The target was cytochrome c from Reichenbachiellaceae.

Target sequence: MINRYLMALMVAALFACGGGKEQNEEENSGLNSRDEIRLKQYQVQGAKIYATYCANCHQQDGKGLASLYPPLAGADYLLENLPRAACIIKNGQSKEIEVNGVTYNQMMPGNPITNLEVAEVLTYIANAWGNEAGLVGVKDVDKWIDECEEN

Starting minibinder sequence: QTEALIQDVLEDMENEEDSIFVVMFILMKNGNSLEEVRAKAKEYYPSVSDAIIDERLASFQQQYADIKAMENQ

Predicted structure:
């Protein structure tokens, strides 16, 4: 009867072996080494994209401007739904929204940037000003933008 | 180790611009000269024109310098 438990354990070990390539030892920040490289690139490029397309309204410190432009720093609306944020960056936003309990109804225009550039700036925003969301990869952004709702 | 990392990147080449940056970074970090990085990038991406490879390399040089500057702060 004990040999049946050993056989079952060996079968479970084989399944764990076959599915267990989780790249655990190369991750200093919880990412594999390739995604650590992407994170560095996306943060540097994202900062430039932010300065060009975003900072005039959302400000250099991400705090926005009174009730006119919402914050991105510590923003519940942004941080709770990164796919929505990607769609807004690409396509713009004309709906009334609530950010940290404050209502905003200023239109935000879409931006003439690629999906890689959306991933870069969203990675920058999501890891700036005390945020720590990790990498927003271009493969995820491609999928999210294909599925955007209008407006 | 280096080659294995590059092969993992090459297996997932849905976005060429994203993929080629990671390959160039790995090569540069492992001591290759820019000339060697260029040559290996052409080998890994044989369907990409020389003009596009050179554009990616120039962009890579700028981004690599920016990353090093960021890390020194």
């Amino acid at each position: 009867m004990i040999n049946r438990y050993l056989m079952a354990l060996m079968v479970a070990a084989l399944f764990a072996c076959g599915g267990g390539k989780e790249q655990n030892e190369e991750e200093n920040s919880g990412l594999n080494s390739r995604d650590e490289i992407r994170l560095k690139q996306y943060q540097v490029q994202g900062a430039k994209i932010y300065a060009t397309y975003c900072a005039n309204c959302h400000q250099q410190d991400g705090k926005g401007l009174a009730s006119l432009y919402p914050p991105l720093a510590g923003a519940d609306y942004l941080l709770e739904n990164l796919p929505r944020a990607a769609c807004i960056i690409k396509n713009g936003q004309s709906k009334e929204i609530e950010v940290n309990g404050v209502t905003y109804n200023q239109m935000m225009p879409g931006n003439p940037i690629t999906n890689l550039e959306v991933a870069e700036v969203l990675t920058y925003i999501a890891n700036a000003w005390g945020n720590e969301a990790g990498l927003v990869g271009v493969k995820d952004v491609d999928k999210w933008i294909d599925e955007c709702e209008e407006n | 180790q280096t080659e294995a990392l590059i092969q993992d990147v090459l297996e997932d080449m849905e976005n060429e611009e994203d993929s080629i940056f990671v390959v160039m970074f790995i090569l540069m970090k492992n001591g290759n000269s820019l000339e060697e990085v260029r040559a290996k990038a052409k080998e890994y991406y044989p369907s990409v024109s020389d003009a596009i490879i050179d554009e990616r390399l120039a962009s890579f040089q700028q981004q690599y310098a920016d990353i090093k500057a960021m890390e020194n702060q």

All structures and binding effects below were computed, not measured.

## Step 1: Asp12Glu, Phe25Tyr

Binder Asp12, in helix 1, formed a salt bridge with target Lys139, and Phe25, in helix 2, rested against target Ile37. The predicted affinity conferred by Asp12Glu and Phe25Tyr exceeded the starting design's, making this variant the parent. Glu12 lay against target Arg34 instead, while Tyr25 kept Ile37 and hydrogen-bonded to target Lys40. The added hydroxyl may have helped, but neither mutation was tested alone.

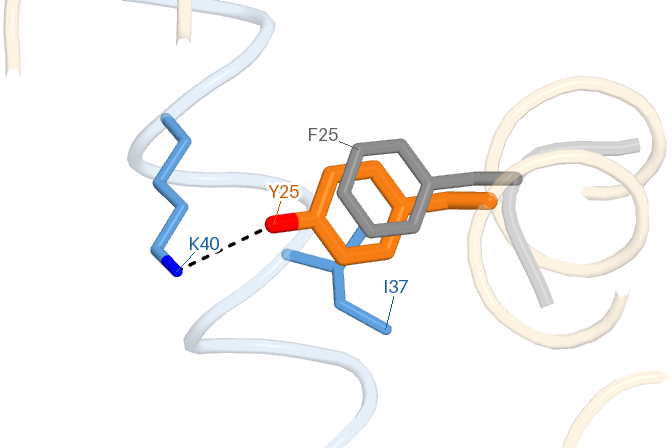
Phe25Tyr, with the old side chain gray, the new one orange, and target Ile37 and Lys40 blue. Only one of the repeated predictions is pictured each time, with dashes for its possible hydrogen bonds; the text goes by what most predictions agree on, which may be fewer bonds.

## Step 2: Asp18Glu, Val22Arg

In helix 2, binder Asp18 paired with target Arg38 and hydrogen-bonded to Tyr42, and Val22 touched target Arg34, Ile37 and Arg38. As a result of these mutations, predicted affinity fell sharply. Glu18 kept the aspartate's contacts, but Arg22 brought positive charge close to both arginines, making repulsion the likely cause.

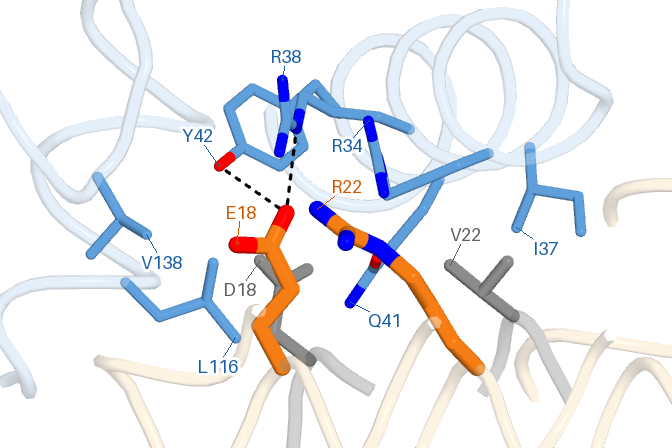
Asp18Glu and Val22Arg with target Arg34, Ile37, Arg38 and Tyr42.

## Step 3: Asp8Tyr

Binder Asp8, in helix 1, formed a salt bridge with target Arg34. Asp8Tyr was evaluated for binding, and the computed call was unfavorable. Tyr8 reached target Glu27 and Leu31, which apparently did not make up for losing the charge pair and binder Tyr25's hydrogen bond.

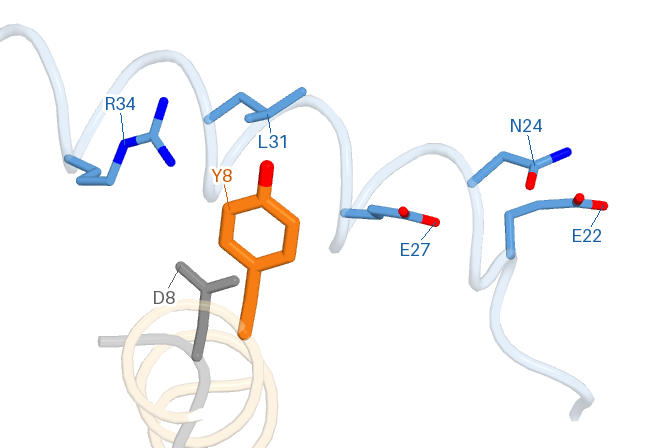
Asp8Tyr with target Glu27, Leu31 and Arg34.

## Step 4: Leu5Tyr, Glu71Lys

Binder Leu5, in helix 1, grazed target Ser33, and Glu71, in helix 4, made a salt bridge to target Lys40. The pair's predicted effect on binding was strongly unfavorable. Tyr5 only brushed target Leu31, and Lys71 had no lasting partner. Reversing the charge opposite Lys40 was the likelier cause, though it was not isolated.

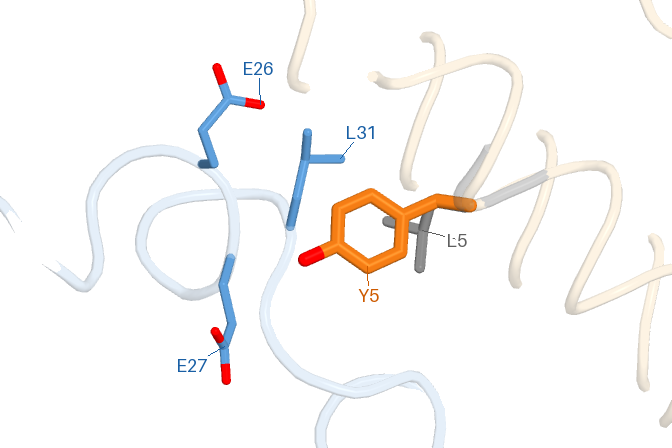
Leu5Tyr with target Glu27 and Leu31, the old binder overlaid on the new pose.

## Step 5: Met13Pro

Binder Met13, in the loop after helix 1, lay against target Arg34 and Arg38. With Met13Pro, the modelled binder appeared to bind about as tightly, and the parent was retained. Pro13 left both arginines, but a new salt bridge from binder Glu12 to Arg34 may have compensated.

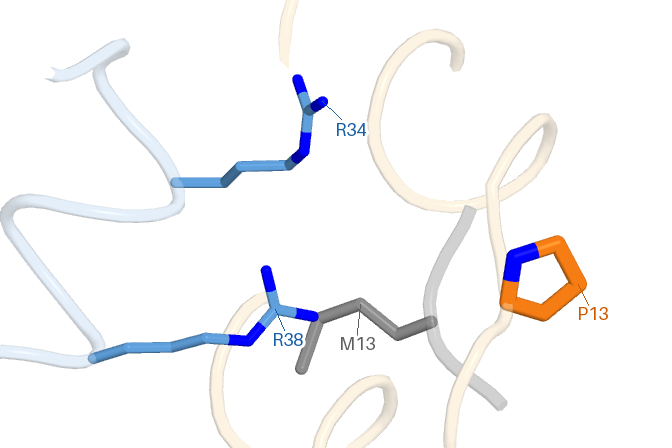
Met13Pro with target Arg34 and Arg38.

## Step 6: Asp8Phe, Val9Ile

Binder Asp8 paired with target Arg34, which neighboring Val9 also touched. For predicted binding, these mutations were roughly inconsequential, and the parent stayed. In a shifted pose, Phe8 met target Glu27, Gly30 and Leu31, Ile9 kept Arg34, and binder Glu12 took over the salt bridge. These gains may have offset the missing aspartate.

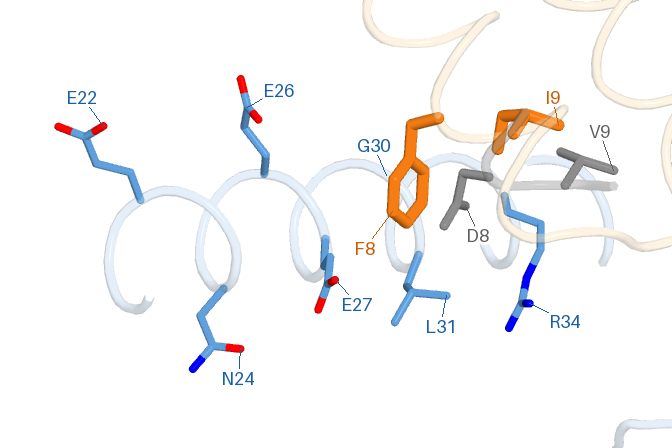
Asp8Phe and Val9Ile with target Glu27, Gly30, Leu31 and Arg34.

## Step 7: Met13Leu

The parent's Met13 contacted target Arg34 and Arg38. The predicted affinity conferred by Met13Leu exceeded the parent's, and the mutation was carried forward. Leu13 touched the same arginines, so the contacts did not explain the gain. A less flexible side chain might cost less to immobilize against them.

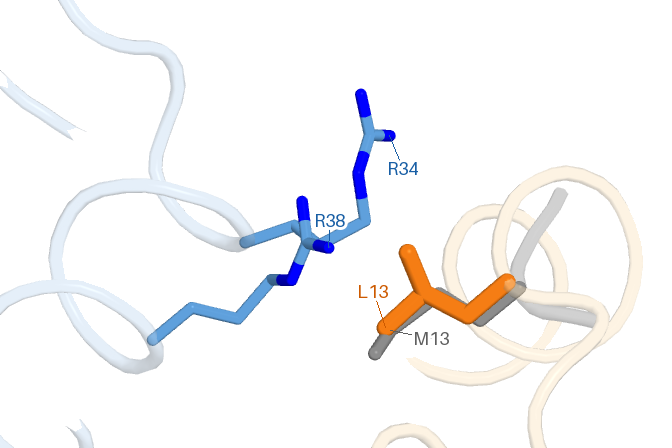
Met13Leu with target Arg34 and Arg38.

## Step 8: Gln1Ser, Asp18Glu, Lys29Glu

Binder Gln1, at the terminus, and Lys29, in helix 2, had no stable partners, while Asp18 engaged target Arg38, Tyr42, Leu116 and Val138. As a result of the three mutations, predicted affinity increased, and the variant became the parent. Glu18 kept the salt bridge and hydrogen bond, left Val138 and lay along Arg38. Ser1 and Glu29 stayed off the interface. Glutamate's longer reach may have helped, as may extra negative charge facing a basic site.

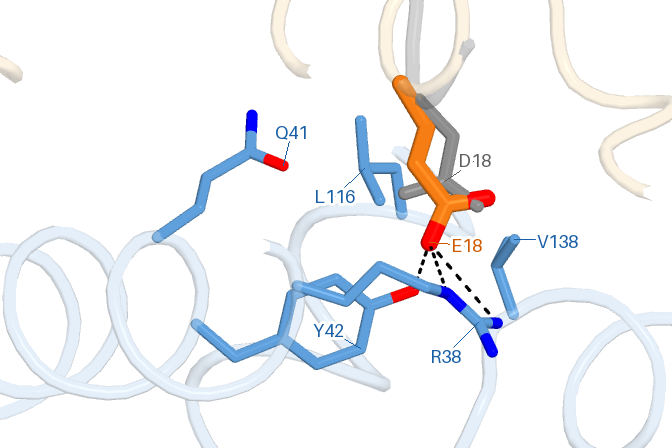
Asp18Glu with target Arg38, Tyr42, Leu116 and Val138.

## Step 9: Asp8Lys, Gln73Arg

Binder Asp8 still paired with target Arg34, and terminal Gln73 made no consistent contact. The computed call on binding for these mutations was unfavorable. Lys8 only skimmed Arg34, and Arg73 remained free. Although binder Glu12 picked up the salt bridge, the added positive charge probably suited this basic surface poorly.

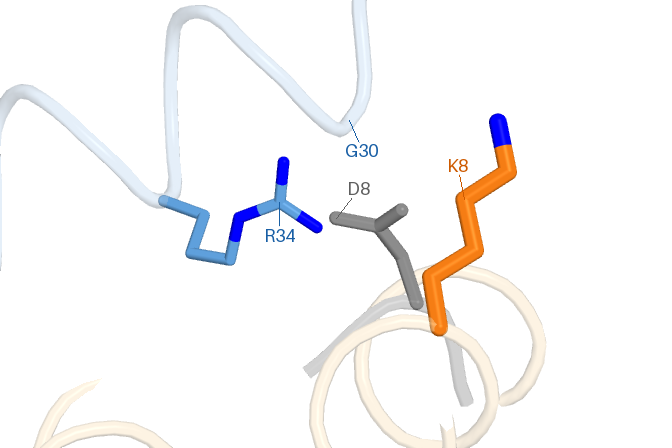
Asp8Lys with target Gly30 and Arg34.

## Step 10: Leu13Ile, Glu18Ala, Gln63Asn

Binder Leu13 touched target Arg34 and Arg38, and Glu18 held target Arg38, Tyr42 and Leu116. In helix 4, binder Gln63 hydrogen-bonded to target Gln41. The trio's predicted effect on binding was strongly unfavorable. Ile13 kept both arginines, and Asn63 hydrogen-bonded to target Gln41, Gln45 and Lys48. Ala18, however, lost the salt bridge and hydrogen bond, plausibly the main cost.

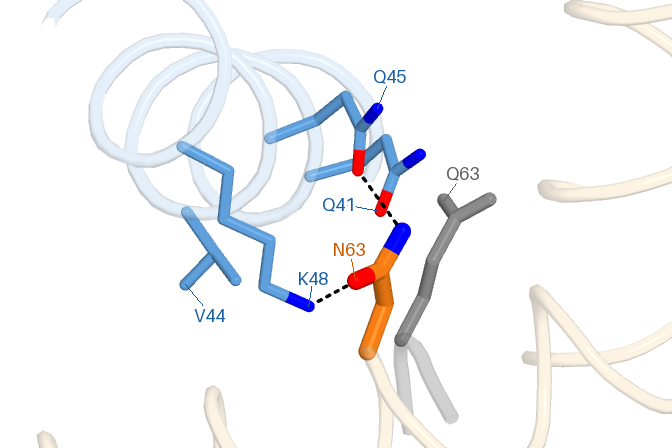
Gln63Asn with target Gln41, Val44, Gln45 and Lys48.

## Step 11: Glu18Ser

Binder Glu18 bonded to target Arg38 and Tyr42 and leaned on Leu116. With Glu18Ser, the modelled binder appeared to bind less tightly. Ser18 maintained none of these contacts, and binder Asn15 and Glu17 lost theirs too. Serine was presumably too short, and lacked the charge, to anchor this region.

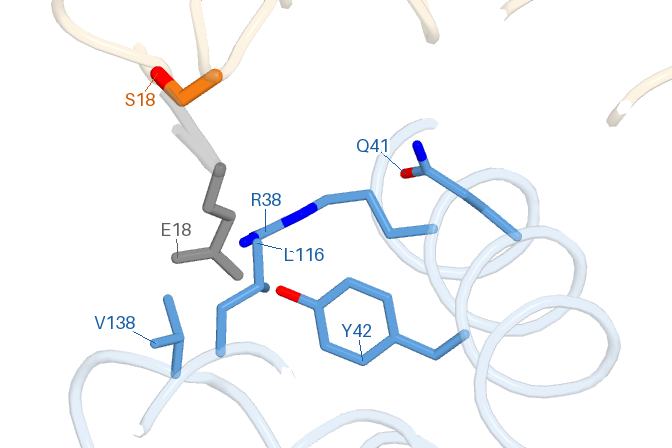
Glu18Ser with target Arg38, Tyr42 and Leu116.

## Step 12: Glu18Trp

The parent's Glu18 carboxylate linked target Arg38 and Tyr42. For predicted binding, Glu18Trp was harmful. Trp18 settled against target Val138 and Asp142 instead, and binder Glu12 gained salt bridges but approached the like-charged target Asp35. Bulk seemed unable to replace the glutamate's polar bonds.

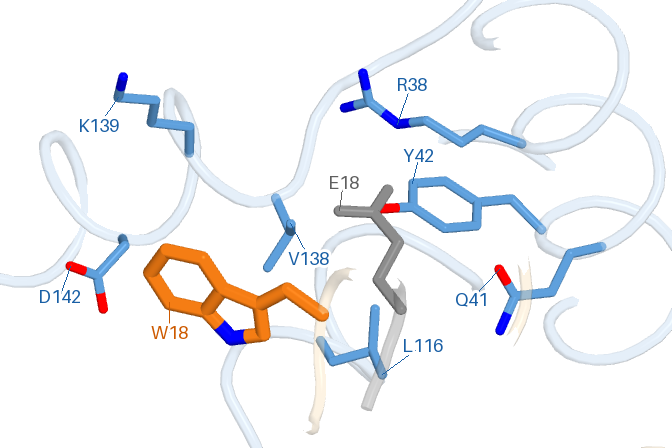
Glu18Trp with target Arg38, Tyr42, Val138 and Asp142.

## Step 13: Leu5Phe, Glu18Leu

Binder Leu5 rested on target Ser33, and Glu18 on target Arg38, Tyr42 and Leu116. The predicted affinity conferred by these mutations trailed the parent's by far. Phe5 added target Asn32, but Leu18 made only glancing contacts, and binder Asp8 and Glu14 lost their salt bridges. Leucine's inability to pair with Arg38 probably contributed.

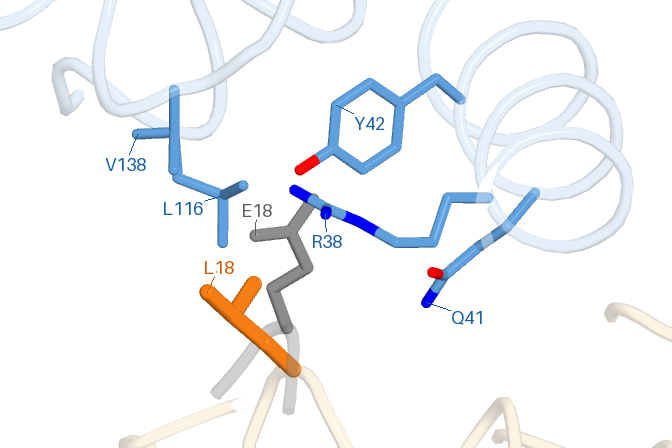
Glu18Leu with target Arg38, Tyr42, Leu116 and Val138.

## Step 14: Asp8Tyr, Glu18Asp

Binder Asp8 and Glu18 paired with target Arg34 and Arg38, respectively. As a result of these mutations, predicted affinity dropped steeply. The binder shifted, leaving Tyr8 without a partner and Asp18 scarcely reaching Arg38. Aspartate had made that bridge in earlier parents, so the shorter acid may depend on Asp8 holding the pose.

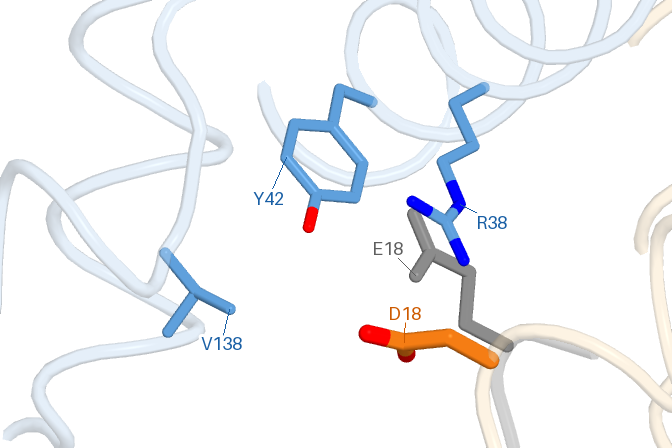
Glu18Asp with target Arg38, Tyr42 and Val138, the old binder overlaid on the new pose.

## Step 15: Leu5Phe, Asp8Glu, Glu17Pro

Binder Leu5, Asp8 and Glu17 contacted target Ser33, Arg34 and Leu116, respectively. The mutations were evaluated for binding, and the computed call was unfavorable. In an altered pose, Phe5 spread over target Asn32, Ser33, Arg34 and Ile37, while Glu8 and Pro17 disengaged. Charge alone did not preserve the bridge at position 8, and proline may have disturbed the start of helix 2.

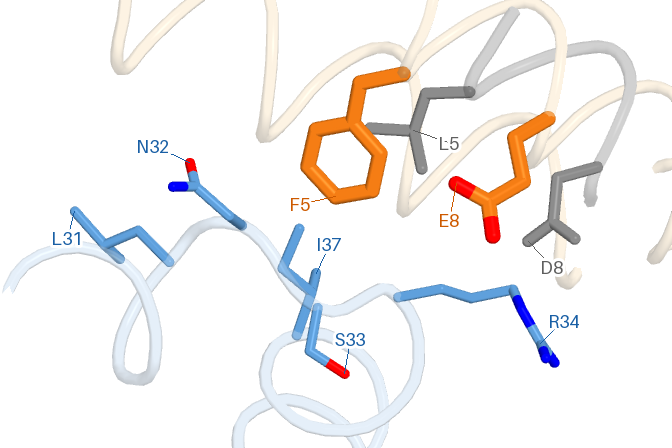
Leu5Phe and Asp8Glu with target Asn32, Ser33, Arg34 and Ile37.

## Step 16: Glu18Leu, Gln62Met

Binder Glu18 bonded to target Arg38 and Tyr42, while Gln62, in helix 4, grazed target Lys48. The pair's predicted effect on binding was strongly unfavorable. Leu18 merely brushed target Arg38, Gln41 and Tyr42, and Met62 found no partner. Since Gln62 had made so little contact, the missing carboxylate was the likelier cause.

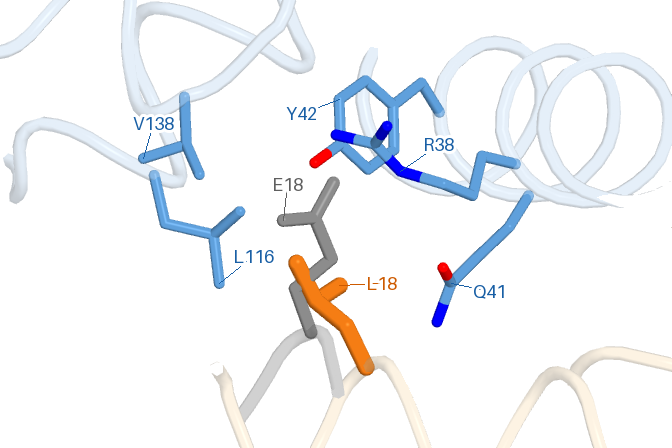
Glu18Leu with target Arg38, Gln41 and Tyr42.

## Step 17: Leu13Ile, Glu18Leu, Gln63Phe

Binder Leu13 lay against target Arg34 and Arg38, Glu18 bonded to target Arg38 and Tyr42, and Gln63 to target Gln41. For predicted binding, these mutations were very harmful. The binder could not be placed reliably, so its new contacts were unknown. Removing two polar anchors together may have been responsible.

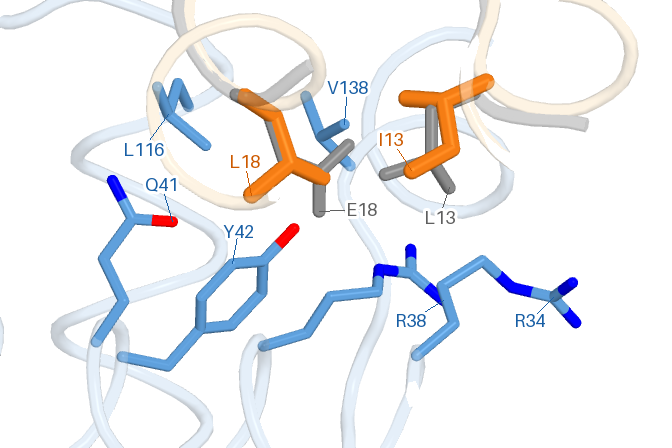
Glu18Leu and Leu13Ile overlaid on the parent's pose, with target Arg34, Arg38 and Tyr42.

## The best design

The step 8 variant was best overall, with a confidently modelled interface and far better predicted binding than the start. It carried Gln1Ser, Asp12Glu, Met13Leu, Asp18Glu, Phe25Tyr and Lys29Glu.

Final sequence: STEALIQDVLEELENEEESIFVVMYILMENGNSLEEVRAKAKEYYPSVSDAIIDERLASFQQQYADIKAMENQ

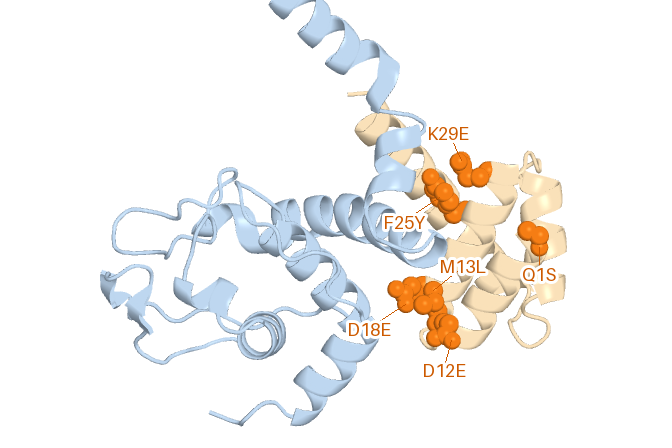
The final complex, with the target pale blue, the binder pale orange and the mutated side chains as orange spheres.

## What the target wanted

The predictions favored acidic side chains facing the target's arginines and lysines. The clearest case was binder Glu18, spanning target Arg38 and Tyr42: every variant that replaced it had weaker predicted binding. Binder Asp8 opposite target Arg34 was also favored, though one variant offset its loss, and so, on less direct evidence, was Glu71 opposite target Lys40.

Between the charge pairs, the models favored leucine at binder position 13, against target Arg34 and Arg38. Binder Val22, Tyr25 and Ile26 covered target Ile37, although tyrosine's predicted gain came jointly with Glu12. In helix 4, Gln63 hydrogen-bonded to target Gln41. Binder Asp66 paired with target Lys48, and Ile67 and Met70 covered target Val44, but these three were never varied.

The predictions argued against adding positive charge near this basic site, especially at binder positions 8, 22 and 71, and against any uncharged replacement at position 18, whether small, aliphatic or aromatic.